Designing a minibinder against Transcription elongation regulator 1-like protein

An isoleucine on a loop, with a lysine beside it and a helix nearby, marks the site considered here. The target is Transcription elongation regulator 1-like protein from Bilateria, possibly just one domain of it, and the binder is a helical protein of 93 residues. All structures and outcomes are computed predictions for the interface, not measurements.

Target sequence: MKDKLSAAKTEFRDLLKETKIITFKSKKMIEESEQHLQDIVAILQNDKRYLILDCIEDERRHLLMAYIDELDRKGPPPPPTASEPTRRVTK

Starting binder: SREIRRVIRRIRRYIRQGRVRALRRAGDDLISWLYYLSQEFNRRGDHRRAERAMRLAESISKISVMLANGYDQRELFREMRNVVREIEEILNQ

Backbone model:
């Protein structure tokens, strides 16, 4: 099997989706201050799915910025609805 | 608000029980609420508390990722307890 890199990129996208500090506002925040990007990386670098892509740092950065661009296009997600137990979505 | 305090009670319970997956899910809920709390502080002109709320959200996200990667659970639970205490201080004005 020769697609271990492709699988690693997929797992990196999963990590990005799990990291809730990355939001639809992150693009504008990064444009205004490098600090937000540094804060995101400081969190991500504690995860093996980030570290395994060290050999392709430019592509890893591109994937992160592409995800942030995607969130910017999608706009705000709804707030959590933990107070509505009957709204469980199973699909 | 009452929703935030409810999530904090869940977090404290999950820490006592050692339930890492549940703790991480509650942490995600709390991050979302902190984002909205920060927006409310900014709307009122309280930019220092808005920034503090965002810093606490960042801390929760870092703790969550580190828990998933096998870092020292005892220290991370202690850090999470400190974070939720600071959130309660913000809520109490």

At the start, the binder's helix 2 lies against target K20 and a proline-rich stretch, while helix 3 meets target I21, D39, I43 and N46 to K48. Every substitution is in the binder, and each trial is compared with the current lead, initially this starting design.

1. What does Q39W do in helix 2? Result: It is predicted to be damaging. Binder Q39 only grazes target K25, and with tryptophan the complex cannot be placed reliably. The large ring may be hard to accommodate there.

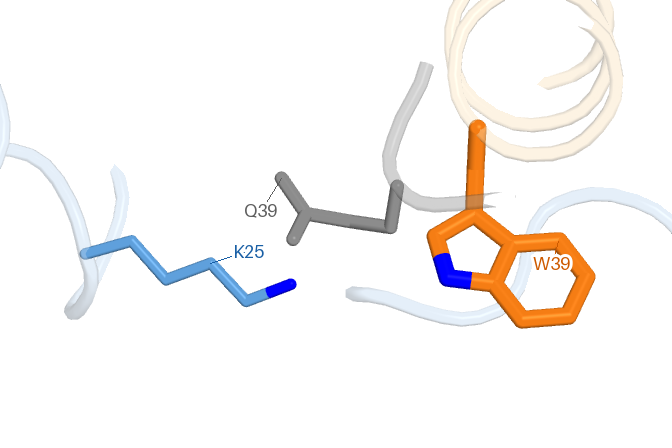
Q39W near target K25, with the old side chain gray, the new one orange and target residues blue. These views use one predicted model apiece and draw its polar contacts as dashes; the description keeps to bonds found in a majority of the models.

2. How does D28S+Q39L+V65I fare? Result: Predicted affinity is lower. In the current lead, binder D28 rests against target K20, Q39 brushes target K25, and V65 sits on target I43, N46 and D47. The variant has no dependable binding geometry. Removing an acid beside a lysine could matter, but the three effects cannot be separated.

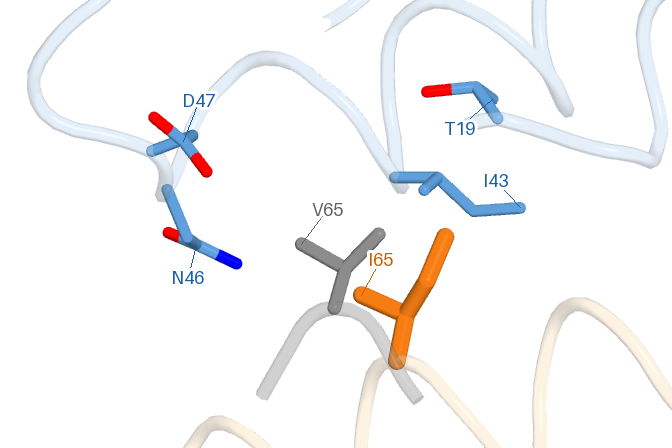
V65I with target T19, I43, N46 and D47.

3. What follows from Y36D in helix 2? Result: Predicted affinity is much lower. Binder Y36 hydrogen-bonds to the backbone of target P77 and leans on P79, whereas the variant's placement is uncertain. Aromatic rings pair well with prolines, and a short, charged aspartate probably supplies neither the surface nor the reach.

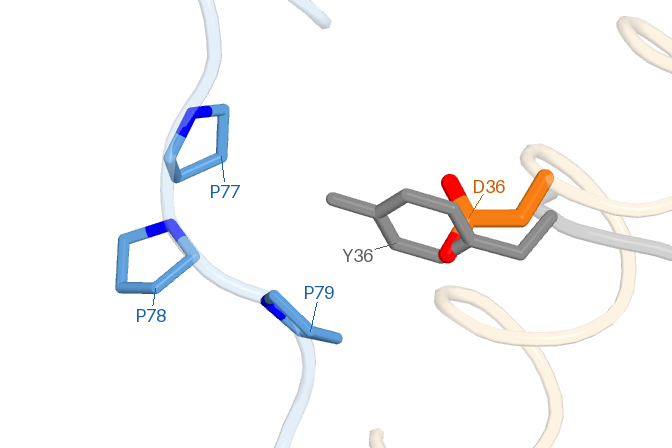
Y36D laid onto the earlier design's pose, with target P77, P78 and P79.

4. What is the effect of N69D in helix 3? Result: It is predicted to be highly damaging. Binder N69 hydrogen-bonds to target D47 and to the backbone of N46 and K48, and no trustworthy complex emerges with aspartate. The shape is similar, but losing the amide's hydrogen-bond donor and placing a negative charge beside D47 are likely costs.

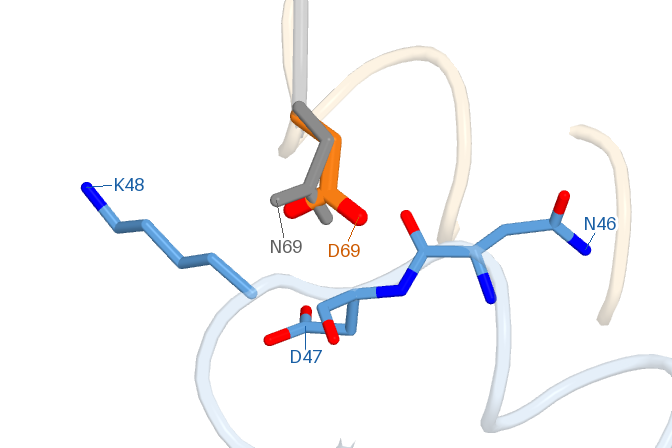
N69D laid onto the earlier design's pose, with target N46, D47 and K48.

5. How does D29I+Y35V+S61I compare? Result: Predicted affinity falls sharply. Beforehand, binder D29 skims target P80, Y35 has no consistent partner, and S61 touches target I21. Afterward, the binding arrangement is unresolved. All three new side chains branch close to the backbone, which can strain helices, but none can be singled out.

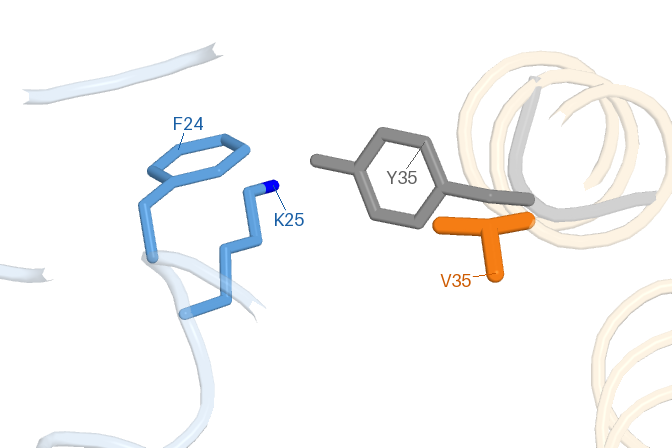
Y35V laid onto the earlier design's pose, with target F24 and K25.

6. What happens with Y71D, in the loop after helix 3? Result: This is predicted to be very damaging. Binder Y71 makes only glancing contact with target N46, and the variant cannot be positioned with confidence. So light a contact hardly explains the loss, though a new acid near target D47 might contribute.

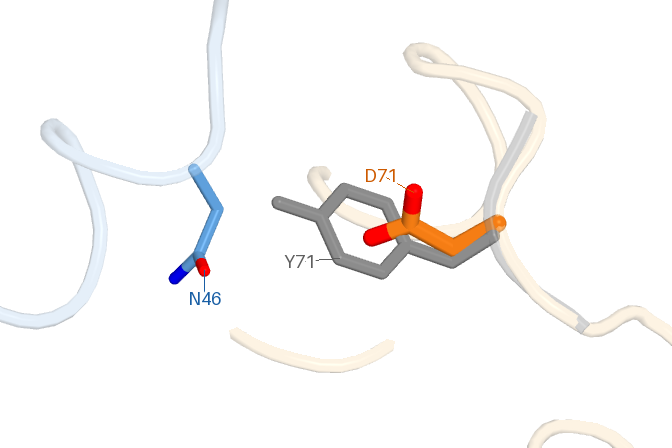
Y71D laid onto the earlier design's pose, with target N46.

7. What does R6K do in helix 1? Result: Predicted affinity is far lower. Binder R6 has no lasting contact with the target, and lysine keeps its charge, yet the modelled complex becomes unreliable. The contacts offer no explanation.

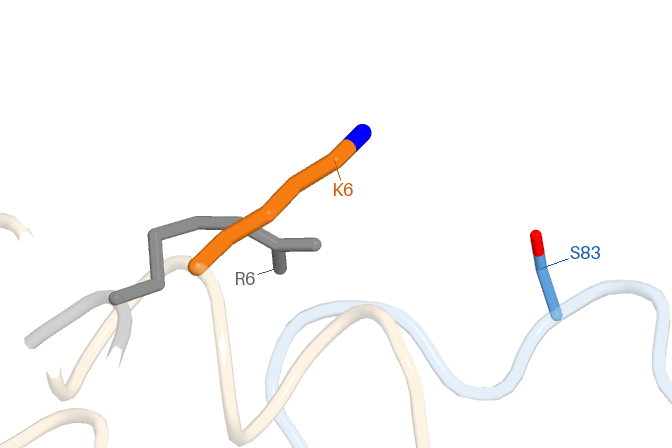
R6K with target S83.

8. How does Y35W fare in helix 2? Result: It is predicted to be advantageous. Where binder Y35 had no regular partner, tryptophan lies against target T23, K25 and M29, and binder S61 gains contact with target I43. The broad ring plausibly covers the methionine and the nonpolar parts of threonine and lysine. This variant becomes the current lead.

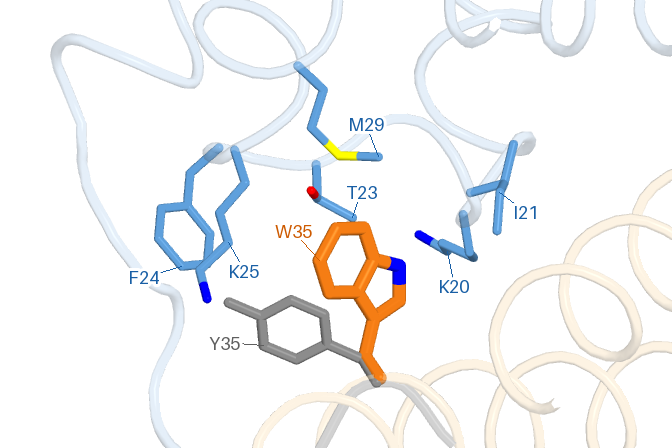
Y35W with target K20, I21, T23, F24, K25 and M29.

9. What comes of E58F in helix 3? Result: Predicted affinity is much higher. Binder E58 touched target I21 and D39, putting two negative charges close together. Phenylalanine keeps both neighbors and adds target H36, I40 and I43, so relief of repulsion and nonpolar burial may both help.

The binder also shifts: its I31 moves from target K20 to I21, its R55 loses a salt bridge to target D39, and its N69 loses the hydrogen bond to the N46 backbone. The current lead now carries Y35W+E58F.

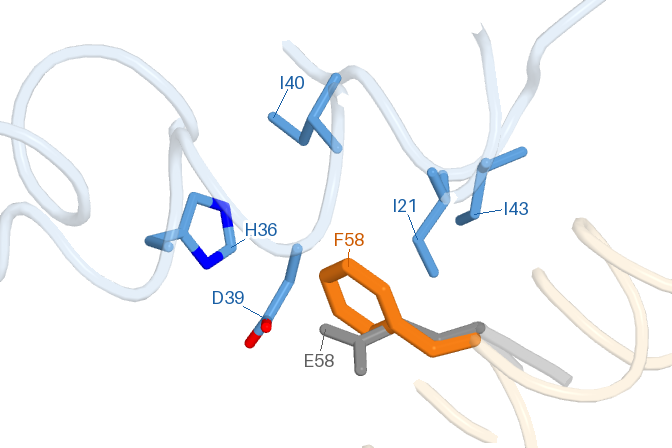
E58F with target I21, H36, D39, I40 and I43.

10. What is the effect of W35Y+F58V+E79R? Result: The combination is predicted to be advantageous. Binder W35 had come to rest on target K25 alone. The restored tyrosine contacts target I21, T23 and M29, and hydrogen-bonds to T23 and the I21 backbone. Binder V58 gives up target H36 and I40 but keeps I21, D39 and I43. Position 79, in helix 4, has no stable target contact before or after.

Elsewhere, binder I31 regains target K20, R55 recovers its salt bridge to target D39, and K62 meets target A42. Tyrosine lacked these contacts at the start, so its role seems to depend on its surroundings. No single substitution can take the credit, and all three pass into the current lead.

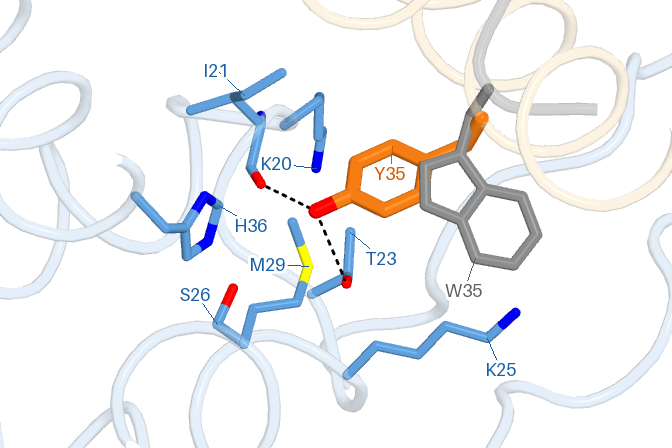
W35Y with target K20, I21, T23, K25, S26, M29 and H36.

11. How does I31M compare in helix 2? Result: Predicted affinity is lower. Methionine touches target K20 and I21 just as isoleucine does, but binder Y35 loses its hydrogen bond to the I21 backbone. The more rigid isoleucine may hold that loop in better register.

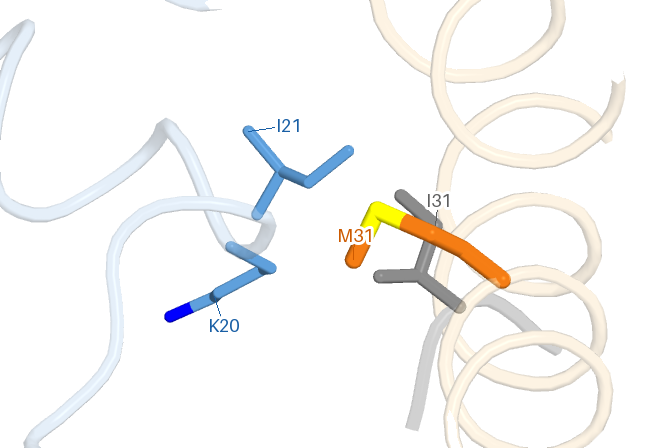
I31M with target K20 and I21.

12. What happens with N69H? Result: It is predicted to be severely damaging. In the current lead, binder N69 bonds to target D47 and the backbone of N46 and K48, while the histidine variant finds no convincing placement. Histidine can form hydrogen bonds, but its ring probably cannot reproduce the amide's geometry. Together with N69D, this suggests that both shape and chemistry matter here.

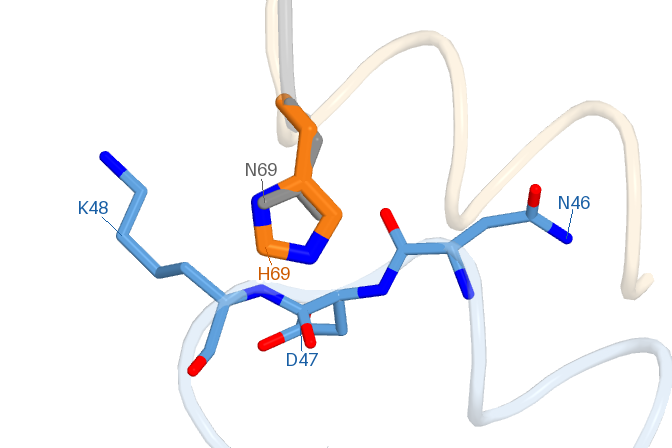
N69H laid onto the earlier design's pose, with target N46, D47 and K48.

13. What does V65M do in helix 3? Result: Predicted affinity drops. Methionine keeps valine's contacts with target I43, N46 and D47 and reaches L15, while binder N69 settles against target N46. However, binder I31 parts from target I21, V58 from I43, and K62 from A42. The longer side chain may pry the neighboring surfaces apart.

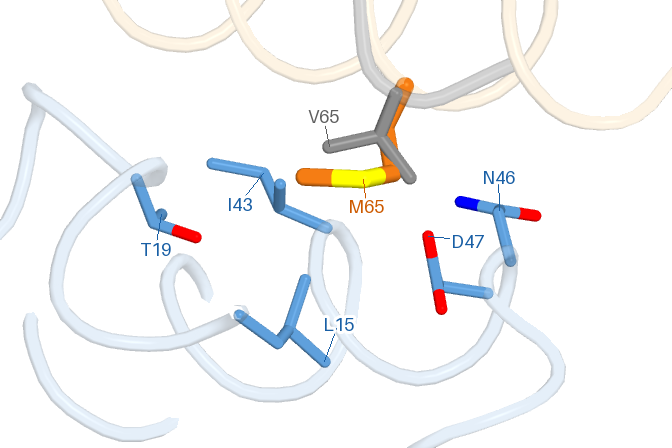
V65M with target L15, T19, I43, N46 and D47.

14. What follows from D29E in helix 2? Result: It is predicted to be tolerated, with little change. Neither acid engages the target consistently, so the added length probably has little to act on. The current lead keeps D29.

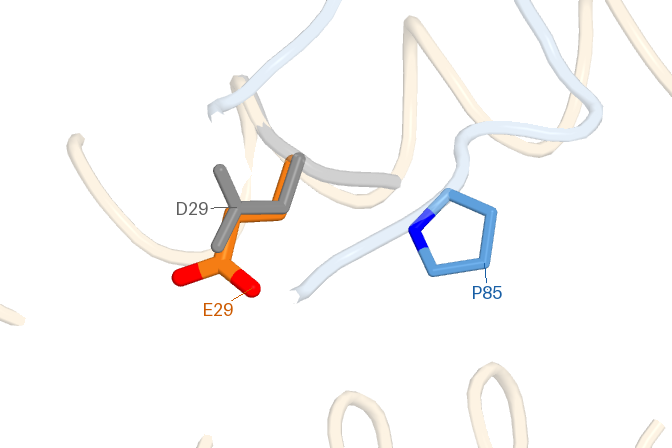
D29E with target P85.

15. How does S32I fare in helix 2? Result: It is predicted to be damaging. Neither the binder's serine nor the isoleucine holds a target contact in this setting, although binder Y35 gains one with target K25. The contacts do not account for the decline, but an exposed nonpolar side chain is one possible cost.

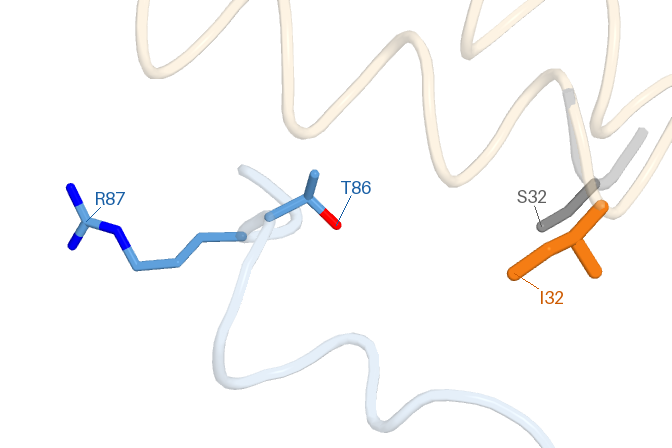
S32I with target T86 and R87.

16. What does V65I do on its own? Result: Predicted affinity is about the same. Isoleucine retains valine's partners, target I43, N46 and D47. Binder R24 gains a salt bridge to target E18 and Y35 touches target K25, while S61 loses target I43. A compact, branched side chain appears to fit in either size, and the current lead keeps V65.

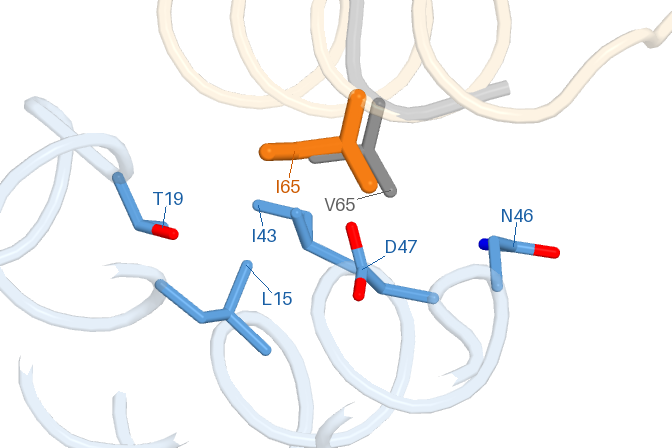
V65I with target L15, T19, I43, N46 and D47.

17. What comes of Y35H+V58L+K62P? Result: The set is predicted to be highly damaging. In the current lead, binder Y35 bonds to the target's I21 and T23, V58 covers target I21, D39 and I43, and K62 rests on target A42. The variant yields no credible complex. Proline could disrupt helix 3 and histidine may fall short of tyrosine's partners, but the individual effects are unknown.

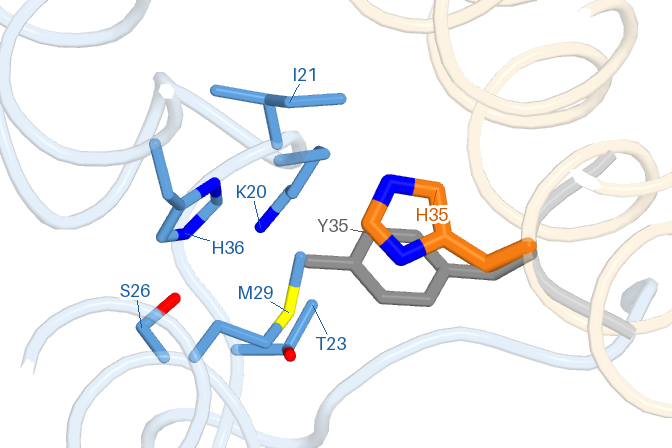
Y35H laid onto the earlier design's pose, with target K20, I21, T23, S26, M29 and H36.

The best design overall comes from trial 10. It differs from the start by E58V+E79R, with position 35 back to tyrosine. Its predicted affinity is much higher than the start's, and its interface is modelled with confidence.

Final binder: SREIRRVIRRIRRYIRQGRVRALRRAGDDLISWLYYLSQEFNRRGDHRRAERAMRLAVSISKISVMLANGYDQRELFRRMRNVVREIEEILNQ

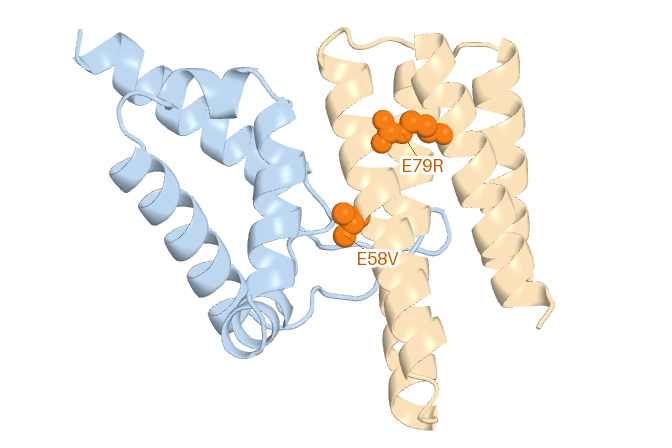
The final complex, with the target pale blue, the binder pale orange and side chains that differ from the start as orange spheres.

What does this target want from a binder? The predictions favor nonpolar cover for target I21 and I43, bordered by well-placed polar groups. In binder helix 2, that means isoleucine at 31 and an aromatic ring at 35, where tyrosine can hydrogen-bond to the target loop. Binder D28 and Q39 flank these, meeting target K20 and K25.

In helix 3, the predictions favor an uncharged, nonpolar residue at 58, valine or isoleucine at 65, and asparagine at 69 for target N46 to K48. Binder R55 pairs with target D39, and S61, K62, M66 and the loop residue Y71 complete the surface along target A42, I43 and N46.

They disfavor acids at binder 58 and 69, close to the target's aspartates, as well as histidine at 69, methionine at 31 or 65, and isoleucine at 32. Proline within helix 3 is suspect, though it was never tried alone. Binder R6, Y36, Q39 and Y71 are best left in place, since replacing each lowers the starting design's predicted affinity.